# Mutating a minibinder against a WG repeat-containing protein

The target was the WG repeat-containing protein from Campylobacter concisus.

Target sequence: MLDEYKNELEISKEFDEVNDFSGGWARVKKDGKYYKVNTSGNIIFYYDENENLIEVLDKVIDRSNNTFFLSRLGDKFGLLDENFNVVVKNSIYGKFEVLQRINETTFLIKIAERDIFVDSEGNFR

Starting minibinder: QSQFEEDEEEFAEALAEIIANFQAKKALAKAGGEDVEESYDEFNKEINVKLPQAAEALRRRRRRRRRRQ

Folding the sequences together gives this model.
Amino acid sequence: MLDEYKNELEISKEFDEVNDFSGGWARVKKDGKYYKVNTSGNIIFYYDENENLIEVLDKVIDRSNNTFFLSRLGDKFGLLDENFNVVVKNSIYGKFEVLQRINETTFLIKIAERDIFVDSEGNFR
Amino acid sequence: QSQFEEDEEEFAEALAEIIANFQAKKALAKAGGEDVEESYDEFNKEINVKLPQAAEALRRRRRRRRRRQ
Repeated sequence: MLDEYKNELEISKEFDEVNDFSGGWARVKKDGKYYKVNTSGNIIFYYDENENLIEVLDKVIDRSNNTFFLSRLGDKFGLLDENFNVVVKNSIYGKFEVLQRINETTFLIKIAERDIFVDSEGNFR
Repeated sequence: QSQFEEDEEEFAEALAEIIANFQAKKALAKAGGEDVEESYDEFNKEINVKLPQAAEALRRRRRRRRRRQ
């Protein structure tokens, strides 16, 4: 209860709109985009431009200390940057780790215990 | 050991083999002086077919187990 109140206050400072919590989450808005946040203030869902509800999963940090979030749409995984911009489409059938962002469109990832390059469209290289 | 964990291992093994085959084909193309870009296109078309089929098969096995329980 007290933790939820403190988290609500912290969430209010980070978002333009914060609705009441119900069922362990609240709808919030920042910079014209809508999200669902949990009581710890972590974003757990993102609404894409087509109103698909994309699950926000683990926060991951690459070898250069860049922050990303693993995302999921059904069985397909993708990647968000620290500002929740899509940097790899939700098109990869398998949970992966980010080892290193190589450039704006290419990532070295580890998937199924193998290191491989993937581009922003989710194509392996 | 749960049945769910067994299904994930089979899926992970299939995915790893598909990726390993791609990496081997890429290495052969480089050694033979071939155009690697066409190899990427062919692989990504093939994997976009094989991986959804494997994922659907895993989902069907999971659904059958839930109904039985």

Everything said here about structure and binding comes from computational prediction rather than measurement.

## The Gly94 loop and the Arg114 strand

The first step checked the binder mutations Ala12Tyr and Phe43Leu in silico, and they looked like a large upgrade. The starting design had no reliable pose on the target. Now Tyr12, in helix 1, lay against target Gly94 and Ala112 and hydrogen-bonded to the backbone of Lys95, while Leu43, in helix 2, met target Phe124. Small target residues can leave room for a ring to approach the main chain, which may suit tyrosine, though the two mutations shared the credit. This design became the template for further changes.

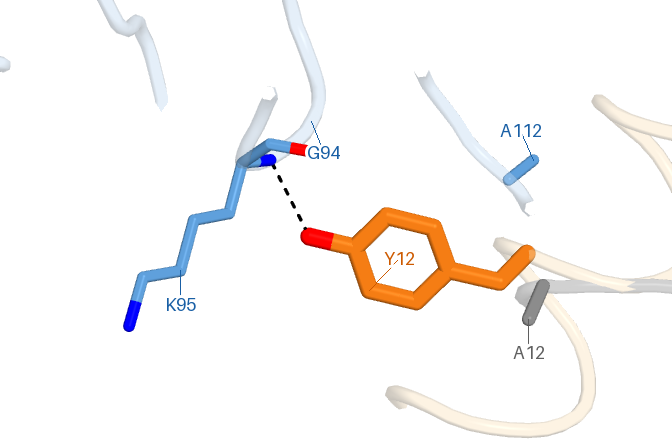
Ala12Tyr beside target Gly94, Lys95 and Ala112, with the old side chain gray, the new one orange and target residues blue. Only one of the repeated predictions is pictured each time, with dashes for its possible hydrogen bonds; a bond that most other predictions lack is treated as absent in the text.

With Ile19Val and Lys30Arg, both in helix 1, binding was predicted to be poorer. Valine is a carbon shorter than isoleucine, yet it still reached target Arg114 and Ile116. Neither lysine nor arginine at position 30 touched the target consistently. The contacts did not explain the loss, and the template was unchanged.

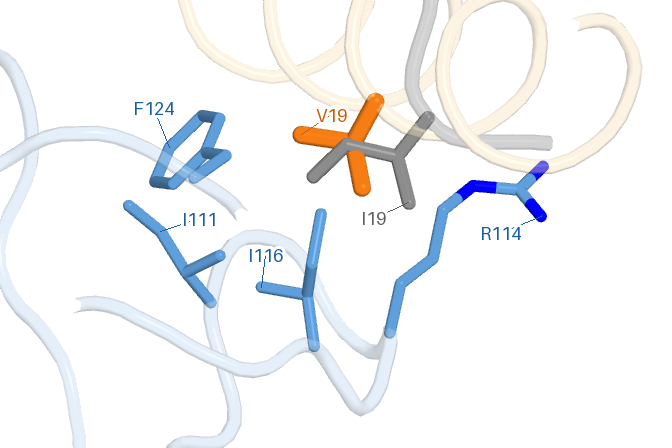
Ile19Val near target Ile111, Arg114, Ile116 and Phe124.

## Tyr93 and its surroundings

Once Leu51Ser and Pro52Ala were made in helix 2, the modelled interaction was strengthened. Leu51 had lacked a stable contact, but Ser51 rested on target Tyr93, as did Ala52 in place of the proline. Helix 1 also gained: Ile19 reached target Ile111, Gln23 reached Ile116, and Lys26 reached Arg125. Proline has no amide hydrogen and disrupts helices, so removing it, along with a bulky neighbor, may have let the binder settle closer. Both mutations entered the template.

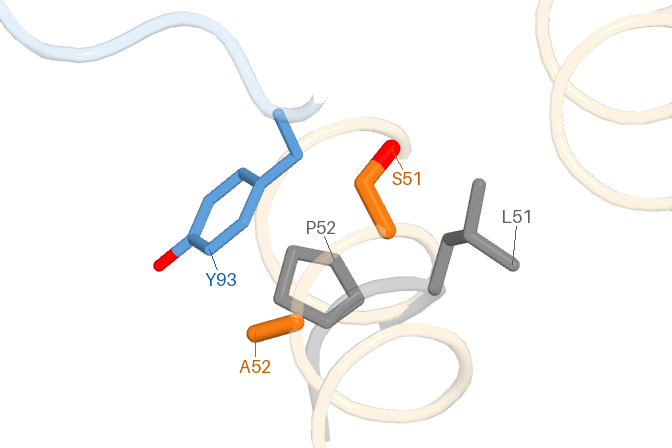
Pro52Ala and Leu51Ser beside target Tyr93.

Against the template, Phe11Val with Leu15Ile likely lost on binding by a wide margin. In helix 1, Phe11 had leaned on target Tyr93, which the shorter valine only grazed. Ile15 kept leucine's contacts with target Ile111 and Ala112, but binder Gln23 left Ile116. The missing ring was a plausible cause, though the pair did not separate its effect.

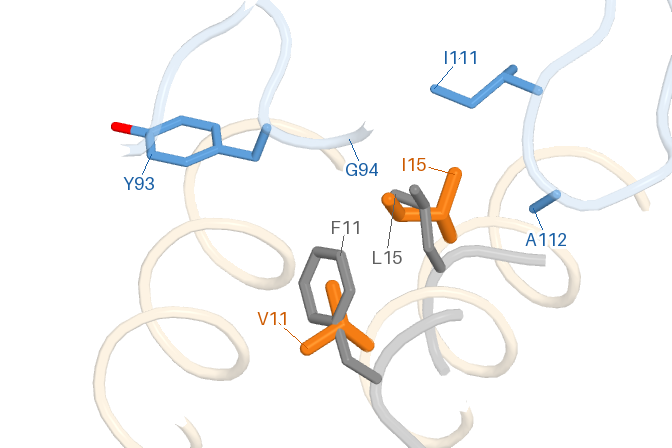
Leu15Ile and Phe11Val near target Tyr93, Gly94, Ile111 and Ala112.

Checked in silico, Ser51Ile with Arg59Trp looked like a major downgrade. Ile51 touched target Phe124 as well as Tyr93. Trp59 hydrogen-bonded to target Asp75 and packed against it and Tyr93, but could not keep arginine's salt bridge to Asp75. Binder Asn48 gained a hydrogen bond to target Asn123, while Ile19 lost Ile111 and Gln23 lost Ile116. The added bulk on helix 2 may have pushed helix 1 out of place, showing why new contacts must be weighed against losses elsewhere.

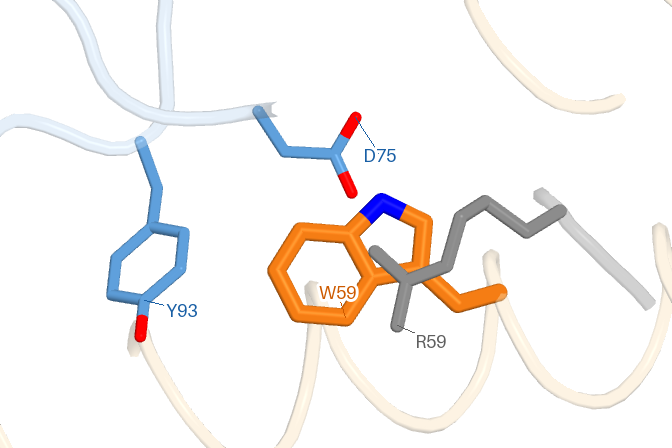
Arg59Trp beside target Asp75 and Tyr93.

## The hydrophobic patch around Ile111, Ile116 and Phe124

With Phe22Ile, Asn44Val and Ser51Asp, binding was expected to be much poorer. In the template, Phe22 of helix 1 spanned target Ile116, Phe124 and Arg125. On helix 2, Asn44 touched target Asn123 and hydrogen-bonded to the Phe124 backbone, and Ser51 met Tyr93. The variant had no dependable pose. It had given up a ring and a hydrogen-bonding amide and put a charge beside an aromatic residue, any of which could have mattered.

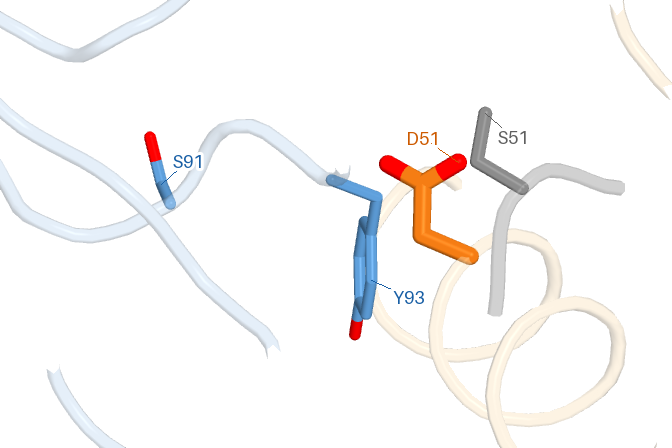
Ser51Asp near target Ser91 and Tyr93, with the variant laid onto the template's pose.

Once Tyr12Ile and Ile19Trp were made, the predicted interaction was severely undermined, and the binder could not be placed with confidence. Isoleucine offered neither the ring that had covered target Gly94 and Ala112 nor a way to hydrogen-bond to Lys95. Tryptophan may also have been too large for the space Ile19 filled against target Ile111 and Arg114.

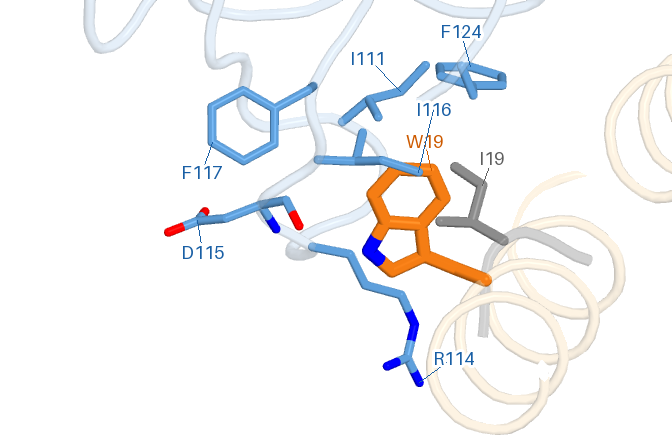
Ile19Trp, laid onto the template's pose, near target Ile111, Arg114, Ile116 and Phe124.

Against the template, Phe22Ile with Asn44Val likely lost heavily on binding. The pose again became uncertain, so Ser51Asp had not been needed for the earlier collapse. Both original residues addressed target Phe124, Phe22 by packing and Asn44 through the backbone. Isoleucine is less broad than phenylalanine and valine's side chain cannot hydrogen-bond, so the pair probably removed both kinds of support.

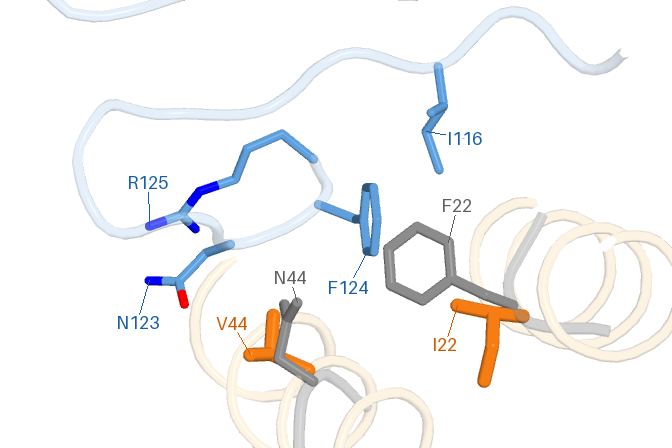
Asn44Val and Phe22Ile near target Ile116, Asn123, Phe124 and Arg125.

Checked in silico, Leu15Phe with Ile19Phe looked like a steep downgrade, leaving no convincing pose. Leu15 had sat against target Ile111 and Ala112, and Ile19, one helical turn along, against Ile111 and Arg114. Both replacements were hydrophobic, but two rigid rings probably crowded a surface that fitted aliphatic side chains.

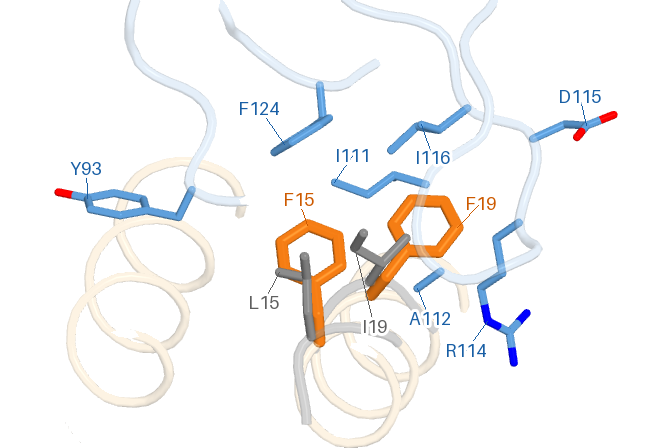
Leu15Phe and Ile19Phe near target Ile111, Ala112, Arg114 and Ile116.

## From Tyr93 to Arg125

With Ala20Met, Glu37Val and Ala52Asp, binding was likely to be poorer. Met20 touched target Arg114 as alanine had. Asp52 stayed on target Tyr93 and added a hydrogen bond to it. However, Val37 in helix 2 lost glutamate's salt bridge to target Arg125, and binder Gln23 slipped off Ile116. The new hydrogen bond may not have repaid the lost charge pair and the cost of stripping water from aspartate.

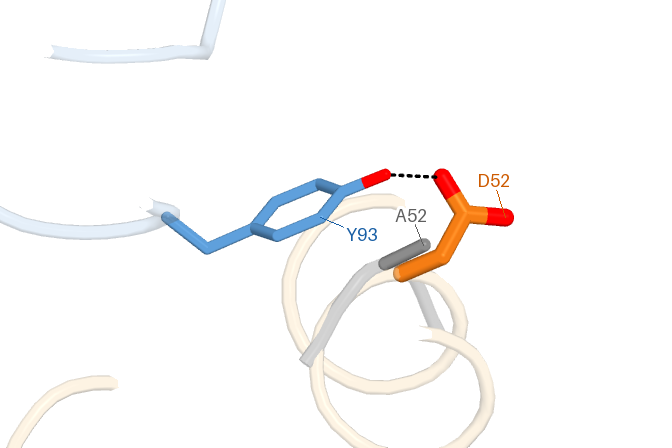
Ala52Asp beside target Tyr93.

Once Phe22Ile and Asn44Gln were made, the computed interaction was greatly weakened. Gln44 preserved both the contact with target Asn123 and the hydrogen bond to the Phe124 backbone, whereas Ile22 had no lasting hold on the target. Binder Ile19 now reached Phe124, and Lys26 lost Arg125. Because the amide's contacts survived, this step pointed more clearly to the Phe22 ring as important, although that mutation was never made alone.

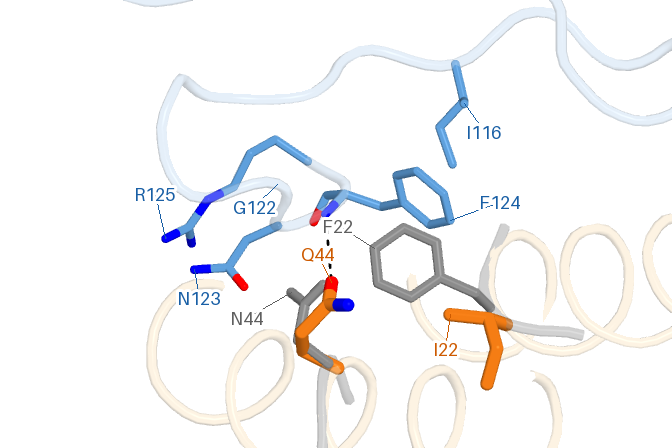
Asn44Gln and Phe22Ile near target Ile116, Asn123, Phe124 and Arg125.

Against the template, Tyr12Phe with Ala55Gly likely lost badly on binding. Phe12 still covered target Gly94 and Ala112 but, lacking the hydroxyl, made no hydrogen bond to Lys95. In helix 2, Gly55 hardly reached target Asp75 and Tyr93, where alanine's methyl group had fitted. Other contacts shifted: binder Ile19 traded target Ile111 for Ile116, Leu43 and Asn44 packed against Phe124, Ala20 lost Arg114, and Phe22 lost Ile116. Either small deletion might have loosened the pose.

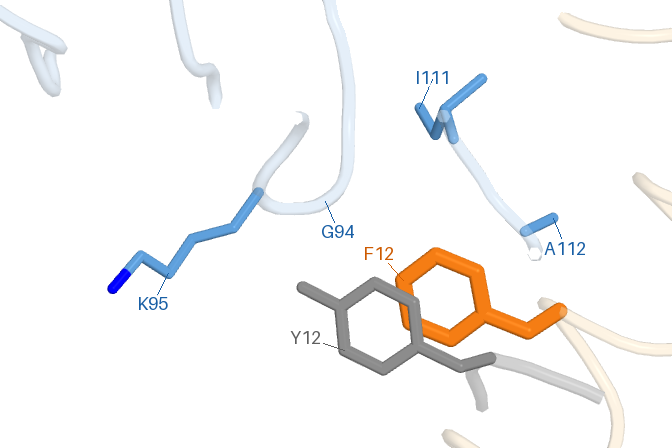
Tyr12Phe near target Gly94, Lys95, Ile111 and Ala112.

## Helix 1 along Ile111 to Ile116

Checked in silico, Ala16Gly with Ile19Val looked like a wash. Position 16 hydrogen-bonded to target Arg114 through its backbone, so glycine could do the same job. Val19 kept Arg114 but lost target Ile111, and binder Gln23 lost Ile116. Valine was therefore tolerable in this combination, despite its part in an earlier loss. The template stayed as it was.

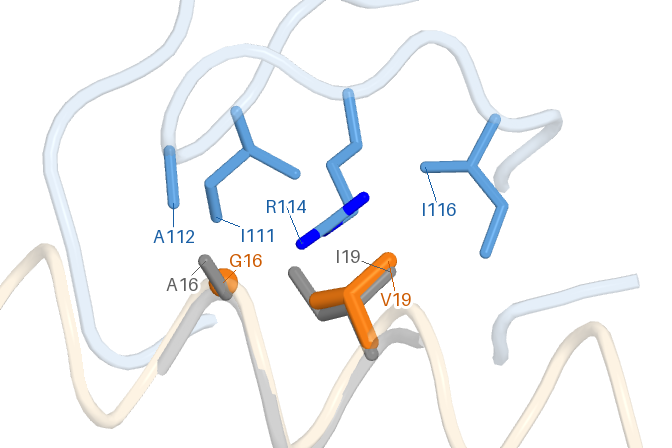
Ile19Val and Ala16Gly near target Ile111, Ala112, Arg114 and Ile116.

With Ala20Asp and Gln23Leu, binding was predicted to be comparable. Asp20 turned a simple contact with target Arg114 into a salt bridge. Leu23 stayed on target Ile116 but could not make glutamine's hydrogen bond to the Asp115 backbone, and binder Ala16 lost its hydrogen bond to Arg114. Gains and losses may have cancelled, and neither mutation was kept at this step.

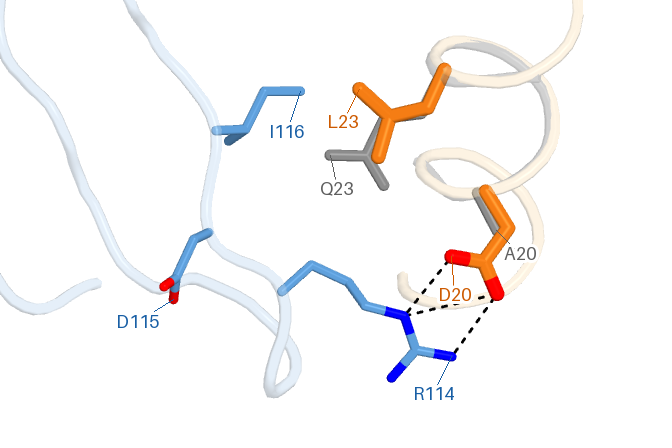
Gln23Leu and Ala20Asp near target Arg114, Asp115 and Ile116.

Once Leu15Arg, Ala55Leu and Arg59Ala were made, the modelled interaction was so badly undermined that no reliable pose remained. Arg15 brought a charge to the nonpolar target residues Ile111 and Ala112. Leu55 added bulk where alanine had nestled against target Asp75 and Tyr93, and Ala59 could not form the salt bridge to Asp75. Each was a plausible liability, and their shares could not be separated.

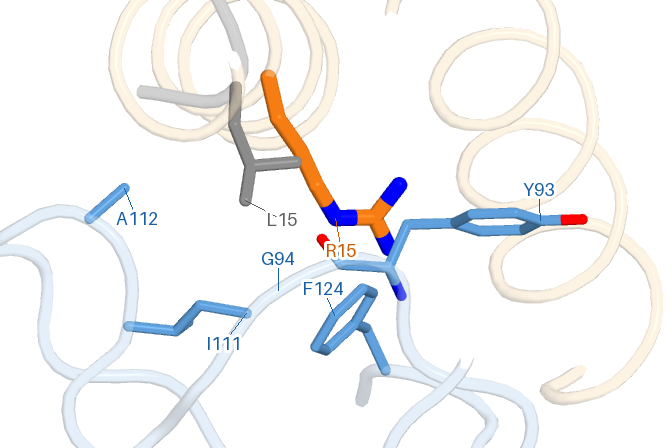
Leu15Arg, laid onto the template's pose, near target Tyr93, Ile111, Ala112 and Phe124.

Against the template, Ala16Gly, Ala20Asp and Arg61Lys together likely won on binding. Gly16 kept the backbone hydrogen bond to target Arg114 while Asp20 formed a salt bridge with the same residue. Position 61, in helix 2, had no regular target contact before or after. The first two mutations had each appeared in a tie, so perhaps removing the methyl group helped Arg114 engage both positions at once, though a contribution from Lys61 could not be excluded. All three joined the template.

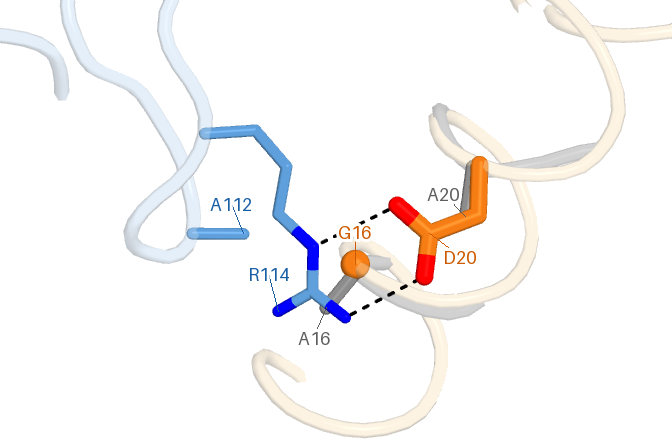
Ala16Gly and Ala20Asp beside target Ala112 and Arg114.

## Ile111, Phe124 and the edges of the interface

Checked in silico, Phe4Lys, Leu15Ile and Gln53Leu looked roughly neutral and were not adopted. Positions 4 and 53 had no steady partner on the target in either form. Ile15 retained target Ile111 and Ala112, although binder Gly16 lost its hydrogen bond to Arg114 and Gln23 lost Ile116. Isoleucine's tolerance here suggested that Phe11Val had driven the earlier large loss, with the caveat that the template had since changed.

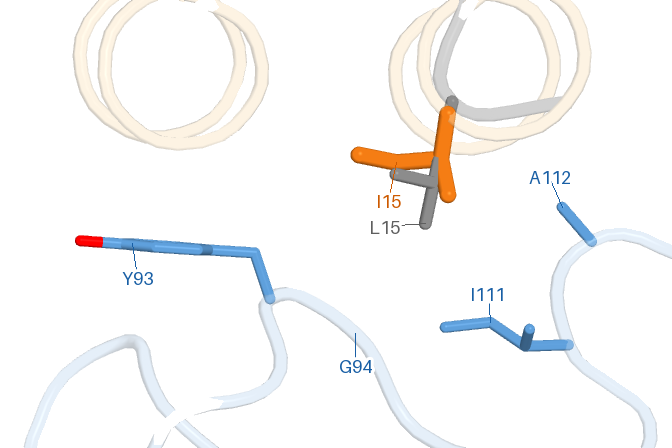
Leu15Ile near target Tyr93, Gly94, Ile111 and Ala112.

With Glu37Tyr, Tyr40Gln and Ile47Tyr, all in helix 2, binding was expected to be poorer. Gln40 still touched target Arg125 and Tyr47 still touched Phe124, but Tyr37 gave up the salt bridge to Arg125 and found no replacement. Binder Phe22 also lost Arg125, while Ile19 gained Phe124. Both variants lacking Glu37 had fared worse, which supported a role for its charge without isolating it.

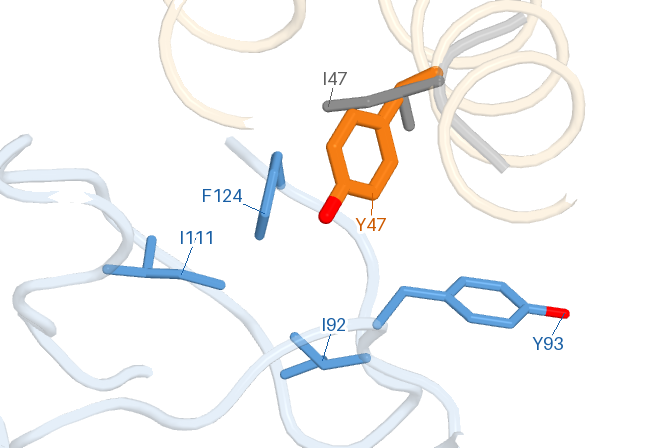
Ile47Tyr near target Ile92, Tyr93, Ile111 and Phe124.

## The whole interface

The best design carried Ala12Tyr, Ala16Gly, Ala20Asp, Phe43Leu, Leu51Ser, Pro52Ala and Arg61Lys. It was predicted to bind far better than the starting design, with a confidently modelled interface.

Final sequence: QSQFEEDEEEFYEALGEIIDNFQAKKALAKAGGEDVEESYDELNKEINVKSAQAAEALRRKRRRRRRRQ

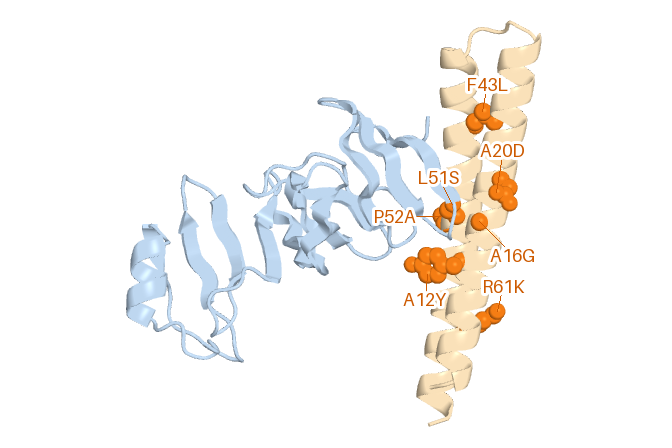
The final complex, with the target pale blue, the binder pale orange and side chains that differ from the start shown as orange spheres.

On helix 1, the predictions favored tyrosine at position 12, with its ring over target Gly94 and Ala112 and a hydrogen bond to the Lys95 backbone. They favored medium aliphatic residues at 15 and 19 against target Ile111, and phenylalanine at 22 across Ile116, Phe124 and Arg125. Gly16 and Asp20 together suited target Arg114, with Gln23 and Lys26 extending the interface to Ile116 and Arg125.

On helix 2, they favored small residues at 51, 52 and 55 around target Tyr93, an amide at 44 for the Phe124 backbone, and complementary charges at either end: Glu37 for target Arg125 and Arg59 for target Asp75. Tyr40 and Ile47 added packing against Arg125 and Phe124.

Most of these preferences were inferred from combined mutations. Within that limit, the predictions argued against rings at 15 and 19, a charge at 15, bulk or aspartate beside target Tyr93, proline at 52 and glycine at 55. They also favored keeping the rings at 11, 12 and 22 and the salt bridges at both ends of helix 2.